Side-chain replacements in an antibody Fv against a cupredoxin domain

The target is a cupredoxin domain-containing protein from Betaproteobacteria, with the sequence MLAGAATAGGLAGLSGVTAAIAADAVVDVEIKGNLFVPEAVTITPGTTVRWTNHERRTTHSVLFPAESLESERLLPGDSWQRKFDKPGRHPYTCGPHAEMKGLVVAEQVPFPPK

The binder is an antibody Fv, which starts as VH: QVQLVQSGAEVKKPGSSVKVSCKASGGTVDKGIVSWVRQAPGQGLEWMGWISLDYGSTNYAQKFQGRVIITADESSNTAYMELNSLKSEDTAVYYCAKLLRRKLSDGSYSSTRGLEIWGQGTMVTVSS VL: DIVLTQTPLSLPVSLGDQASISCRSSQSLLQSSGNTDLHWYLQKPGQSPKLLIYKVSNRFSGVPDRFSGSGSGTDFTLKISRVEAEDLGVYFCSQLSDDLLITFGAGTKLELK

Backbone model:
């Protein structure tokens, strides 16, 4: 399931925006109010997720503890992105703010029969 | 090449205020954070505060809270620092300095997180 | 409030000497990512400060390789392998906190004997 309207992975009713465009799709997550917004996103494999820090005075990071992966600290207005090539669940937090929770779920959704 | 050009030296009386300007010129300037740092004669560097050019938000060192006002005018690429209720111990060179953010080819941002570009400094002398 | 303590405050040298300057932080500067926002600046006489080393050990653009930075946690060192006349001046360490607050060490004056 894709987040946002621009890269809909929906069936039959969504013309022209297909799996080929989804391979280049970018899903945005905003960092504001000490939250990841949306907290969870469901994407198809090959999708890039982009985090943007909209705080006015605070830095944040995107930390995947189970993967030992953390972005650089994001200054106000900075972004960081990661491509998710395989199905899986990817819980994450902010390094300085462990209470901030996020989740990326990459899953292949069925397409109509050929 | 980006440069920061500050307004000229000023002589002020105790109790008055000073407003120093810092204009960015040359090249394309990404938004970022402008800090103000002062240096009394023969002394070290003292951070006063910053303004985010992206959001207009400010933060001030506790020592200057209530006396310093940092503003920016995006249309003129100019930041300002105003220091009120001047005392003789405010005699110093005042620098503006910029923390740059650089957009990378993958759409993310990078920064040294240091003060990469410094103005030439503005001498402010407070005497009776 | 993070305090940075530099030693020595004055470092007399002869040209060609190795120089070593210490910066100690009142609390650890290690981030969860393994990064540390500890920077070094050089201020030559009559000039504005200039960024020299960022994030502990990275030389800024145009900085000669005789300058190196090291350290972790609370203890950091700037070294100059062979001091040249253009290296004379005052060296400041600095840190940037998670809330974008900046502090400086008191400075180390590198000067000829």
């Amino acid at each position: 399931m894709l987040a946002g309207a621009a890269t809909a992975g929906g069936l039959a009713g969504l013309s022209g925006v297909t799996a080929a465009i989804a391979a280049d799709a970018v899903v945005d997550v905003e960092i504001k109010g000490n939250l990841f917004v949306p907290e969870a996103v469901t994407i198809t494999p090959g999708t890039t997720v982009r985090w943007t820090n909209h705080e006015r005075r605070t830095t944040h990071s995107v930390l995947f503890p189970a993967e030992s992966l953390e972005s650089e600290r994001l200054l106000p207005g900075d972004s960081w992105q990661r491509k998710f090539d395989k199905p899986g669940r990817h819980p994450y937090t902010c390094g300085p703010h462990a209470e901030m929770k996020g989740l990326v779920v990459a899953e292949q959704v069925p397409f109509p029969p050929k | 090449q980006v440069q920061l050009v500050q307004s000229g030296a000023e002589v002020k009386k105790p109790g008055s205020s000073v407003k120093v300007s810092c204009k960015a010129s040359g090249g394309t300037v990404d938004k970022g954070i402008v800090s103000w740092v002062r240096q009394a004669p023969g002394q070290g560097l003292e951070w006063m505060g910053w303004i985010s050019l992206d959001y207009g938000s400010t933060n001030y060192a506790q020592k200057f809270q209530g006396r310093v006002i940092i503003t920016a005018d995006e249309s003129s690429n100019t930041a300002y620092m105003e220091l009120n209720s001047l005392k003789s111990e405010d005699t110093a060179v005042y620098y503006c300095a910029k923390l740059l953010r650089r957009k990378l080819s993958d759409g993310s941002y990078s920064s040294t997180r240091g003060l990469e570009i410094w103005g030439q400094g503005t001498m402010v002398t407070v005497s009776s | 409030d993070i305090v940075l303590t530099q030693t020595p405050l004055s470092l007399p040298v002869s040209l060609g000497d190795q120089a070593s300057i210490s910066c100690r932080s009142s609390q650890s500067l290690l981030q969860s990512s393994g990064n540390t926002d500890l920077h070094w600046y050089l201020q030559k006489p009559g000039q504005s400060p200039k960024l020299l080393i960022y994030k502990v050990s990275n030389r800024f653009s145009g900085v000669p390789d005789r300058f190196s930075g090291s350290g972790s946690g609370t203890d950091f060192t700037l070294k100059i392998s062979r001091v040249e006349a253009e290296d004379l001046g005052v060296y400041f360490c600095s840190q940037l906190s998670d809330d974008l607050l900046i502090t400086f060490g008191a400075g180390t004056k590198l000067e000829l004997k």

The site spans mainly target residues 53 to 61 and 70 to 81, where loops rich in arginine adjoin a short strand. All structures and effects described here are computational predictions, not measurements. Numbering is sequential along each chain, not by an antibody convention. Binder residues are marked heavy or light, and unmarked residues belong to the target. Each mutant is built on and compared with the baseline, the best design up to that point.

Under S to A at light position 32, in CDR-L1, predicted binding is worse. The serine hydrogen-bonds to E70, which alanine's methyl group cannot do. The mutant has no reliable pose, so the hydroxyl's importance is an inference.

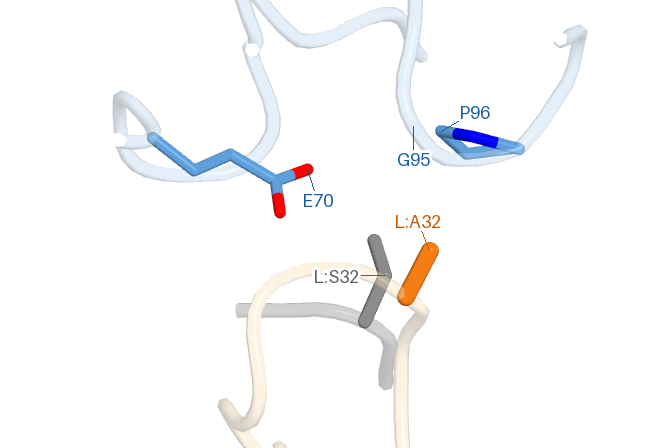
Light S to A at position 32 near target E70, G95 and P96, with the old side chain gray, the new one orange and the target blue. In every panel, a dashed line is a polar contact in that particular model; only those that persist from model to model count as bonds in the text.

The mutant with Y to T at heavy position 109, in CDR-H3, performs far better than the baseline in the prediction. Tyrosine rests against D78 and S79 and pairs with S79 backbone to backbone. Threonine keeps that pairing and adds hydrogen bonds to D78 and the S79 backbone, while heavy R101 gains one to the P76 backbone. A hydroxyl close to the main chain seems well placed for this strand. The mutant becomes the baseline.

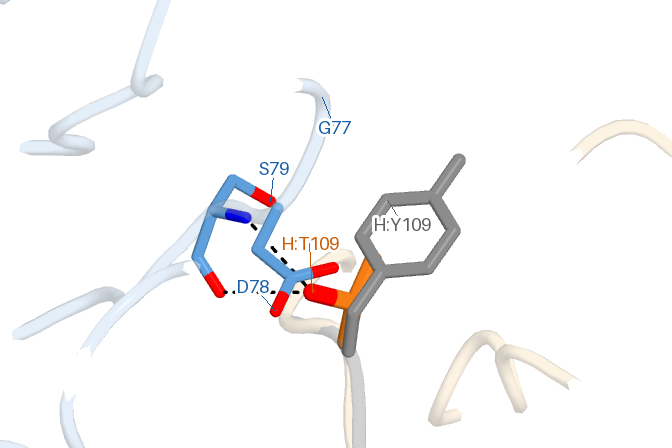
Heavy Y to T at position 109, with target G77, D78 and S79.

With D to Y at light position 37, in CDR-L1, predicted affinity is higher. Aspartate makes no consistent contact, whereas tyrosine lies against R73 and hydrogen-bonds to its backbone and to E72. CDR-H3 also adjusts: heavy S111 engages L75 and D78 and heavy T112 bonds to E72, while heavy L99, G107 and T109 give up contacts. Greater reach, without a negative charge near E72, probably helps. This replacement is carried forward.

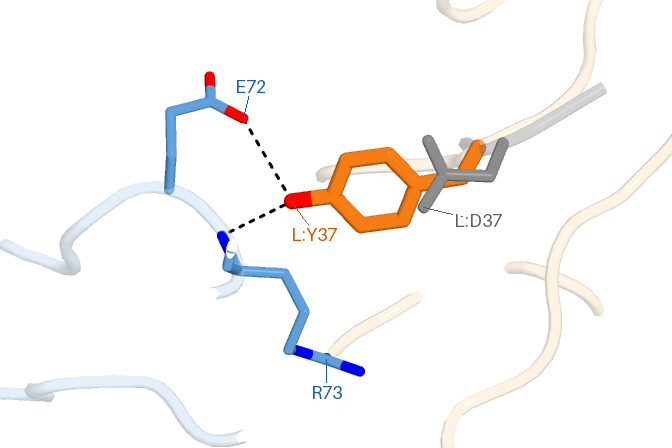
Light D to Y at position 37, with target E72 and R73.

Changing T to I at heavy position 109 severely impairs predicted binding. Isoleucine is branched like threonine but is larger and has no hydroxyl to offer D78 or S79. No dependable pose emerges, which suggests that branching alone is not enough.

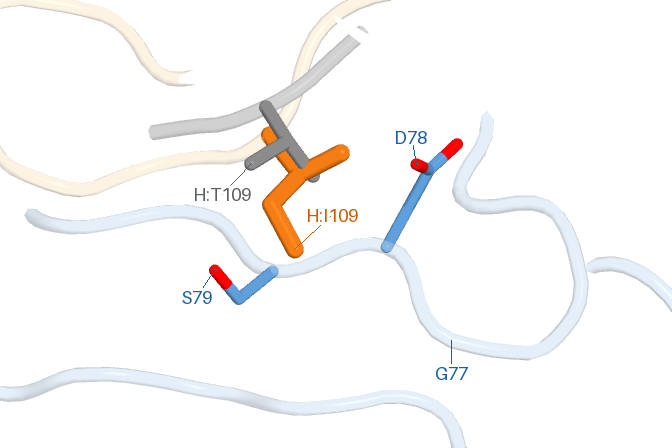
Heavy T to I at position 109, laid onto the earlier design's pose, with target G77, D78 and S79.

The replacement S to E at heavy position 57, in CDR-H2, weakens the modelled interaction. Serine hydrogen-bonds to the R56 backbone. Glutamate still touches R56 but trades that bond for a salt bridge with R57, which heavy N59 now also engages. Charge pairing with a flexible arginine apparently does not repay the lost backbone bond.

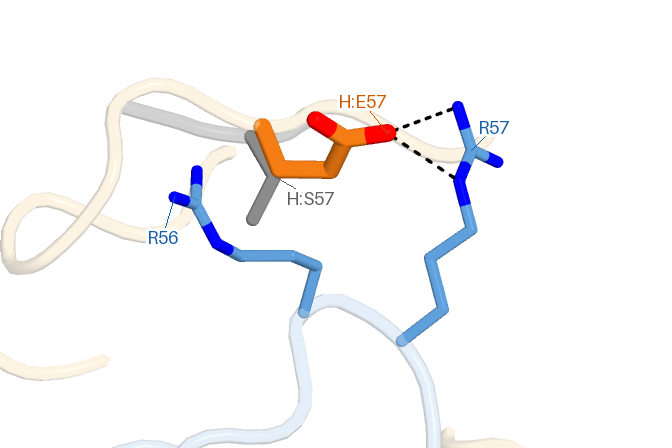
Heavy S to E at position 57, with target R56 and R57.

The form with S to D at heavy position 108, in CDR-H3, is predicted to grip the target far less tightly. Serine sits against W80 and hydrogen-bonds to the Q81 backbone, but aspartate holds no lasting contact. The loop engages differently, with heavy R102 and L104 pairing with S79, heavy R101 losing its bonds to P76 and D78, and heavy D106 releasing Q81. A carboxylate seems a poor substitute for the hydroxyl here.

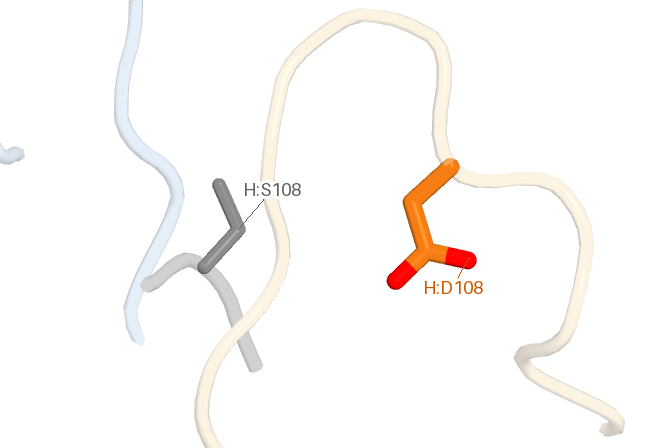
Heavy S to D at position 108, with the old binder laid onto the new pose and no target residue close enough to draw.

Under T to Y at heavy position 109, which restores the starting residue, computed binding is far worse and the pose is uncertain. Tyrosine's hydroxyl sits at the far end of a ring, presumably too distant to reproduce threonine's bonds to D78 and S79.

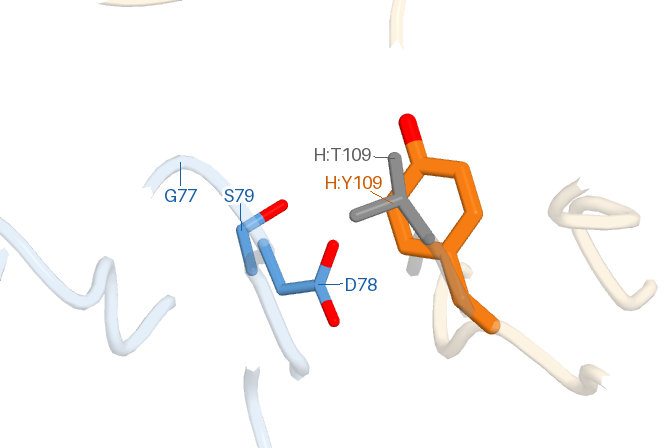
Heavy T to Y at position 109, with target G77, D78 and S79.

The mutant with S to Y at heavy position 108 fares far worse than the baseline in the prediction. The ring keeps contact with W80, but the bond to the Q81 backbone disappears. Heavy T109 exchanges its bond to D78 for one to S79, and heavy T112 loses E72, suggesting that the added bulk disturbs the loop.

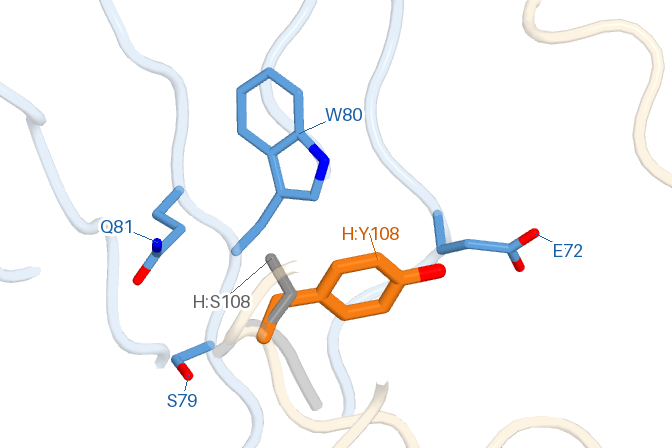
Heavy S to Y at position 108, with target E72, S79, W80 and Q81.

With S to F at heavy position 108, predicted affinity is lower. Phenylalanine touches E72 and L74 as well as W80, yet its side chain cannot hydrogen-bond to Q81. Heavy D106 also loses Q81, and heavy T109 loses D78. The wider contact may soften the penalty relative to tyrosine, but all three replacements point to a need for serine's small hydroxyl-bearing side chain.

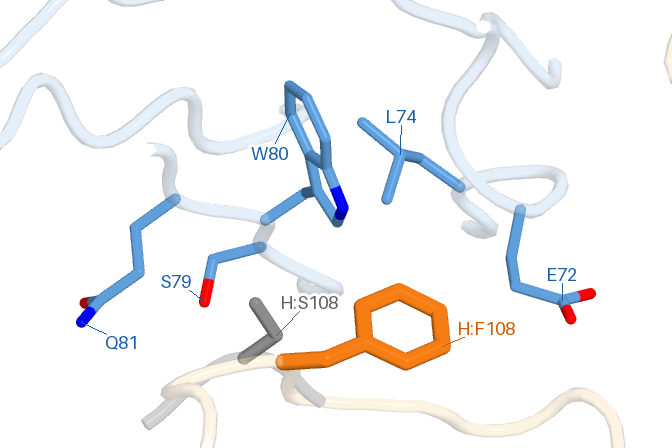
Heavy S to F at position 108, with target E72, L74, S79, W80 and Q81.

Changing R to L at heavy position 101, in CDR-H3, greatly impairs modelled binding. Arginine forms a salt bridge with D78, hydrogen-bonds to the P76 backbone and lies along G77. Leucine can supply neither polar interaction, which plausibly explains why the mutant finds no convincing pose.

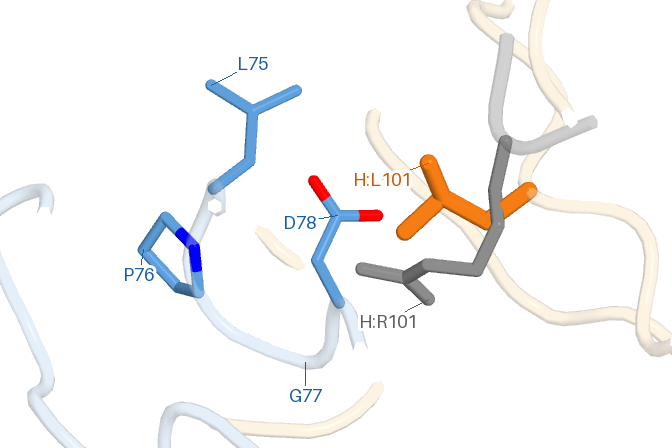
Heavy R to L at position 101, with target L75, P76, G77 and D78.

The replacement Y to L at heavy position 55, in CDR-H2, weakens the predicted interaction. Tyrosine covers H54, P76 and G77, hydrogen-bonds to H54 and the N53 backbone, and reaches R56 through its own backbone. Leucine retains only the contact with P76, so hydrophobicity alone appears insufficient.

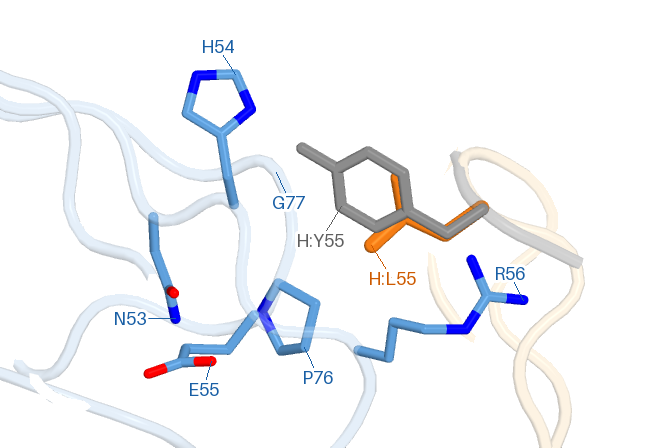
Heavy Y to L at position 55, with target N53, H54, E55, R56, P76 and G77.

The form with Q to Y at light position 31, in CDR-L1, is expected to hold the target more tightly. Glutamine only grazes R73, whereas tyrosine settles against both R73 and P96, and heavy Y55 gains contact with R56. A flat aromatic face probably suits the arginine and proline surfaces. The mutant becomes the baseline.

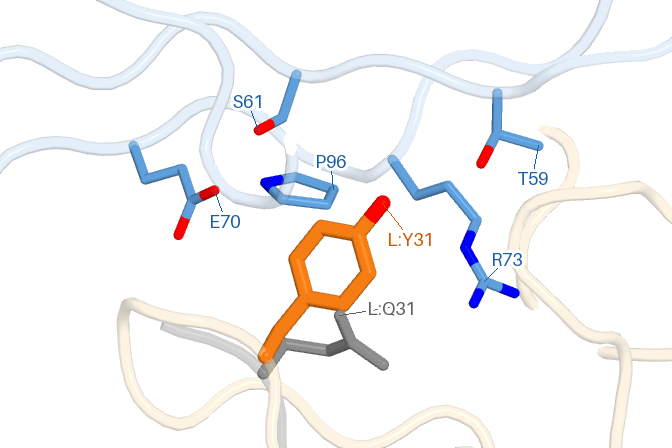
Light Q to Y at position 31, with target T59, S61, E70, R73 and P96.

Under L to Q at light position 100, in CDR-L3, predicted binding is far worse. Leucine nestles among R57, T59, L75 and P76, while glutamine merely brushes R57. Heavy I33 picks up L75, but heavy W50 loses R57, heavy Y55 loses R56 and light Y31 loses P96. A polar amide seems ill suited to this largely nonpolar patch.

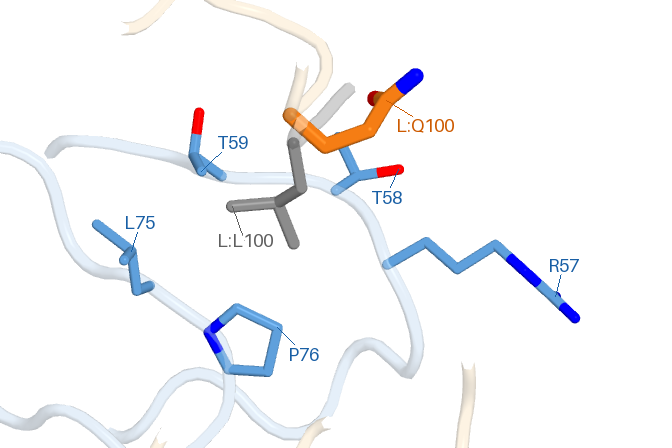
Light L to Q at position 100, with target R57, T58, T59, L75 and P76.

The mutant with Y to D at light position 37, a return to the starting residue, is computed to perform worse than the baseline. Aspartate now forms a salt bridge with R73, and heavy S110 and light S97 bond to E72 and R73, respectively. These gains apparently fall short of tyrosine's ring contact and hydrogen bonds, and light D98 also loses touch with P96.

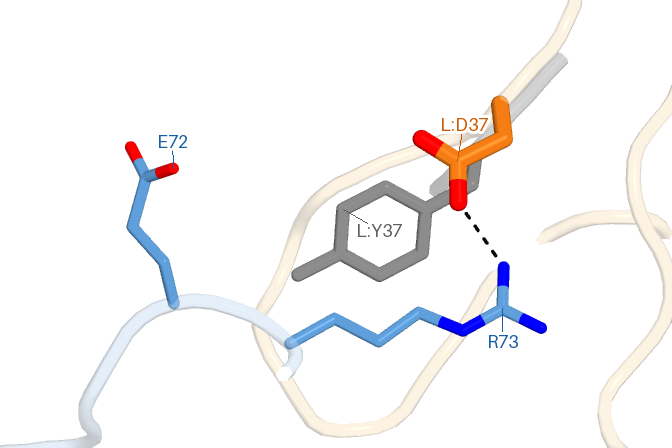
Light Y to D at position 37, with target E72 and R73.

The best design combines Y to T at heavy position 109, D to Y at light position 37 and Q to Y at light position 31. It has a confidently modelled interface and is predicted to bind far better than the start. Its sequence is VH: QVQLVQSGAEVKKPGSSVKVSCKASGGTVDKGIVSWVRQAPGQGLEWMGWISLDYGSTNYAQKFQGRVIITADESSNTAYMELNSLKSEDTAVYYCAKLLRRKLSDGSTSSTRGLEIWGQGTMVTVSS VL: DIVLTQTPLSLPVSLGDQASISCRSSQSLLYSSGNTYLHWYLQKPGQSPKLLIYKVSNRFSGVPDRFSGSGSGTDFTLKISRVEAEDLGVYFCSQLSDDLLITFGAGTKLELK

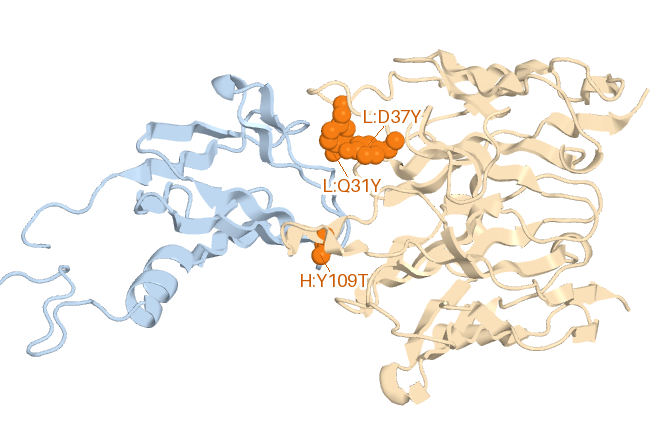
The final complex, with the target pale blue, the binder pale orange and side chains that differ from the start as orange spheres.

Against this target, the predictions favor small hydroxyl-bearing side chains where the binder meets the strand from D78 to Q81: serine at heavy 108 and threonine at heavy 109. They also favor serine at heavy 57 for the R56 backbone and at light 32 for E70. Tyrosines are preferred at light 31 and 37, around R73, and at heavy 55, across H54 and P76. Heavy 101 calls for arginine to pair with D78, and light 100 for a nonpolar side chain such as leucine against L75 and P76. The predictions disfavor bulk at heavy 108 and 109, a carboxylate at heavy 108, polarity at light 100, and giving up existing hydrogen bonds for a salt bridge to R57 or R73.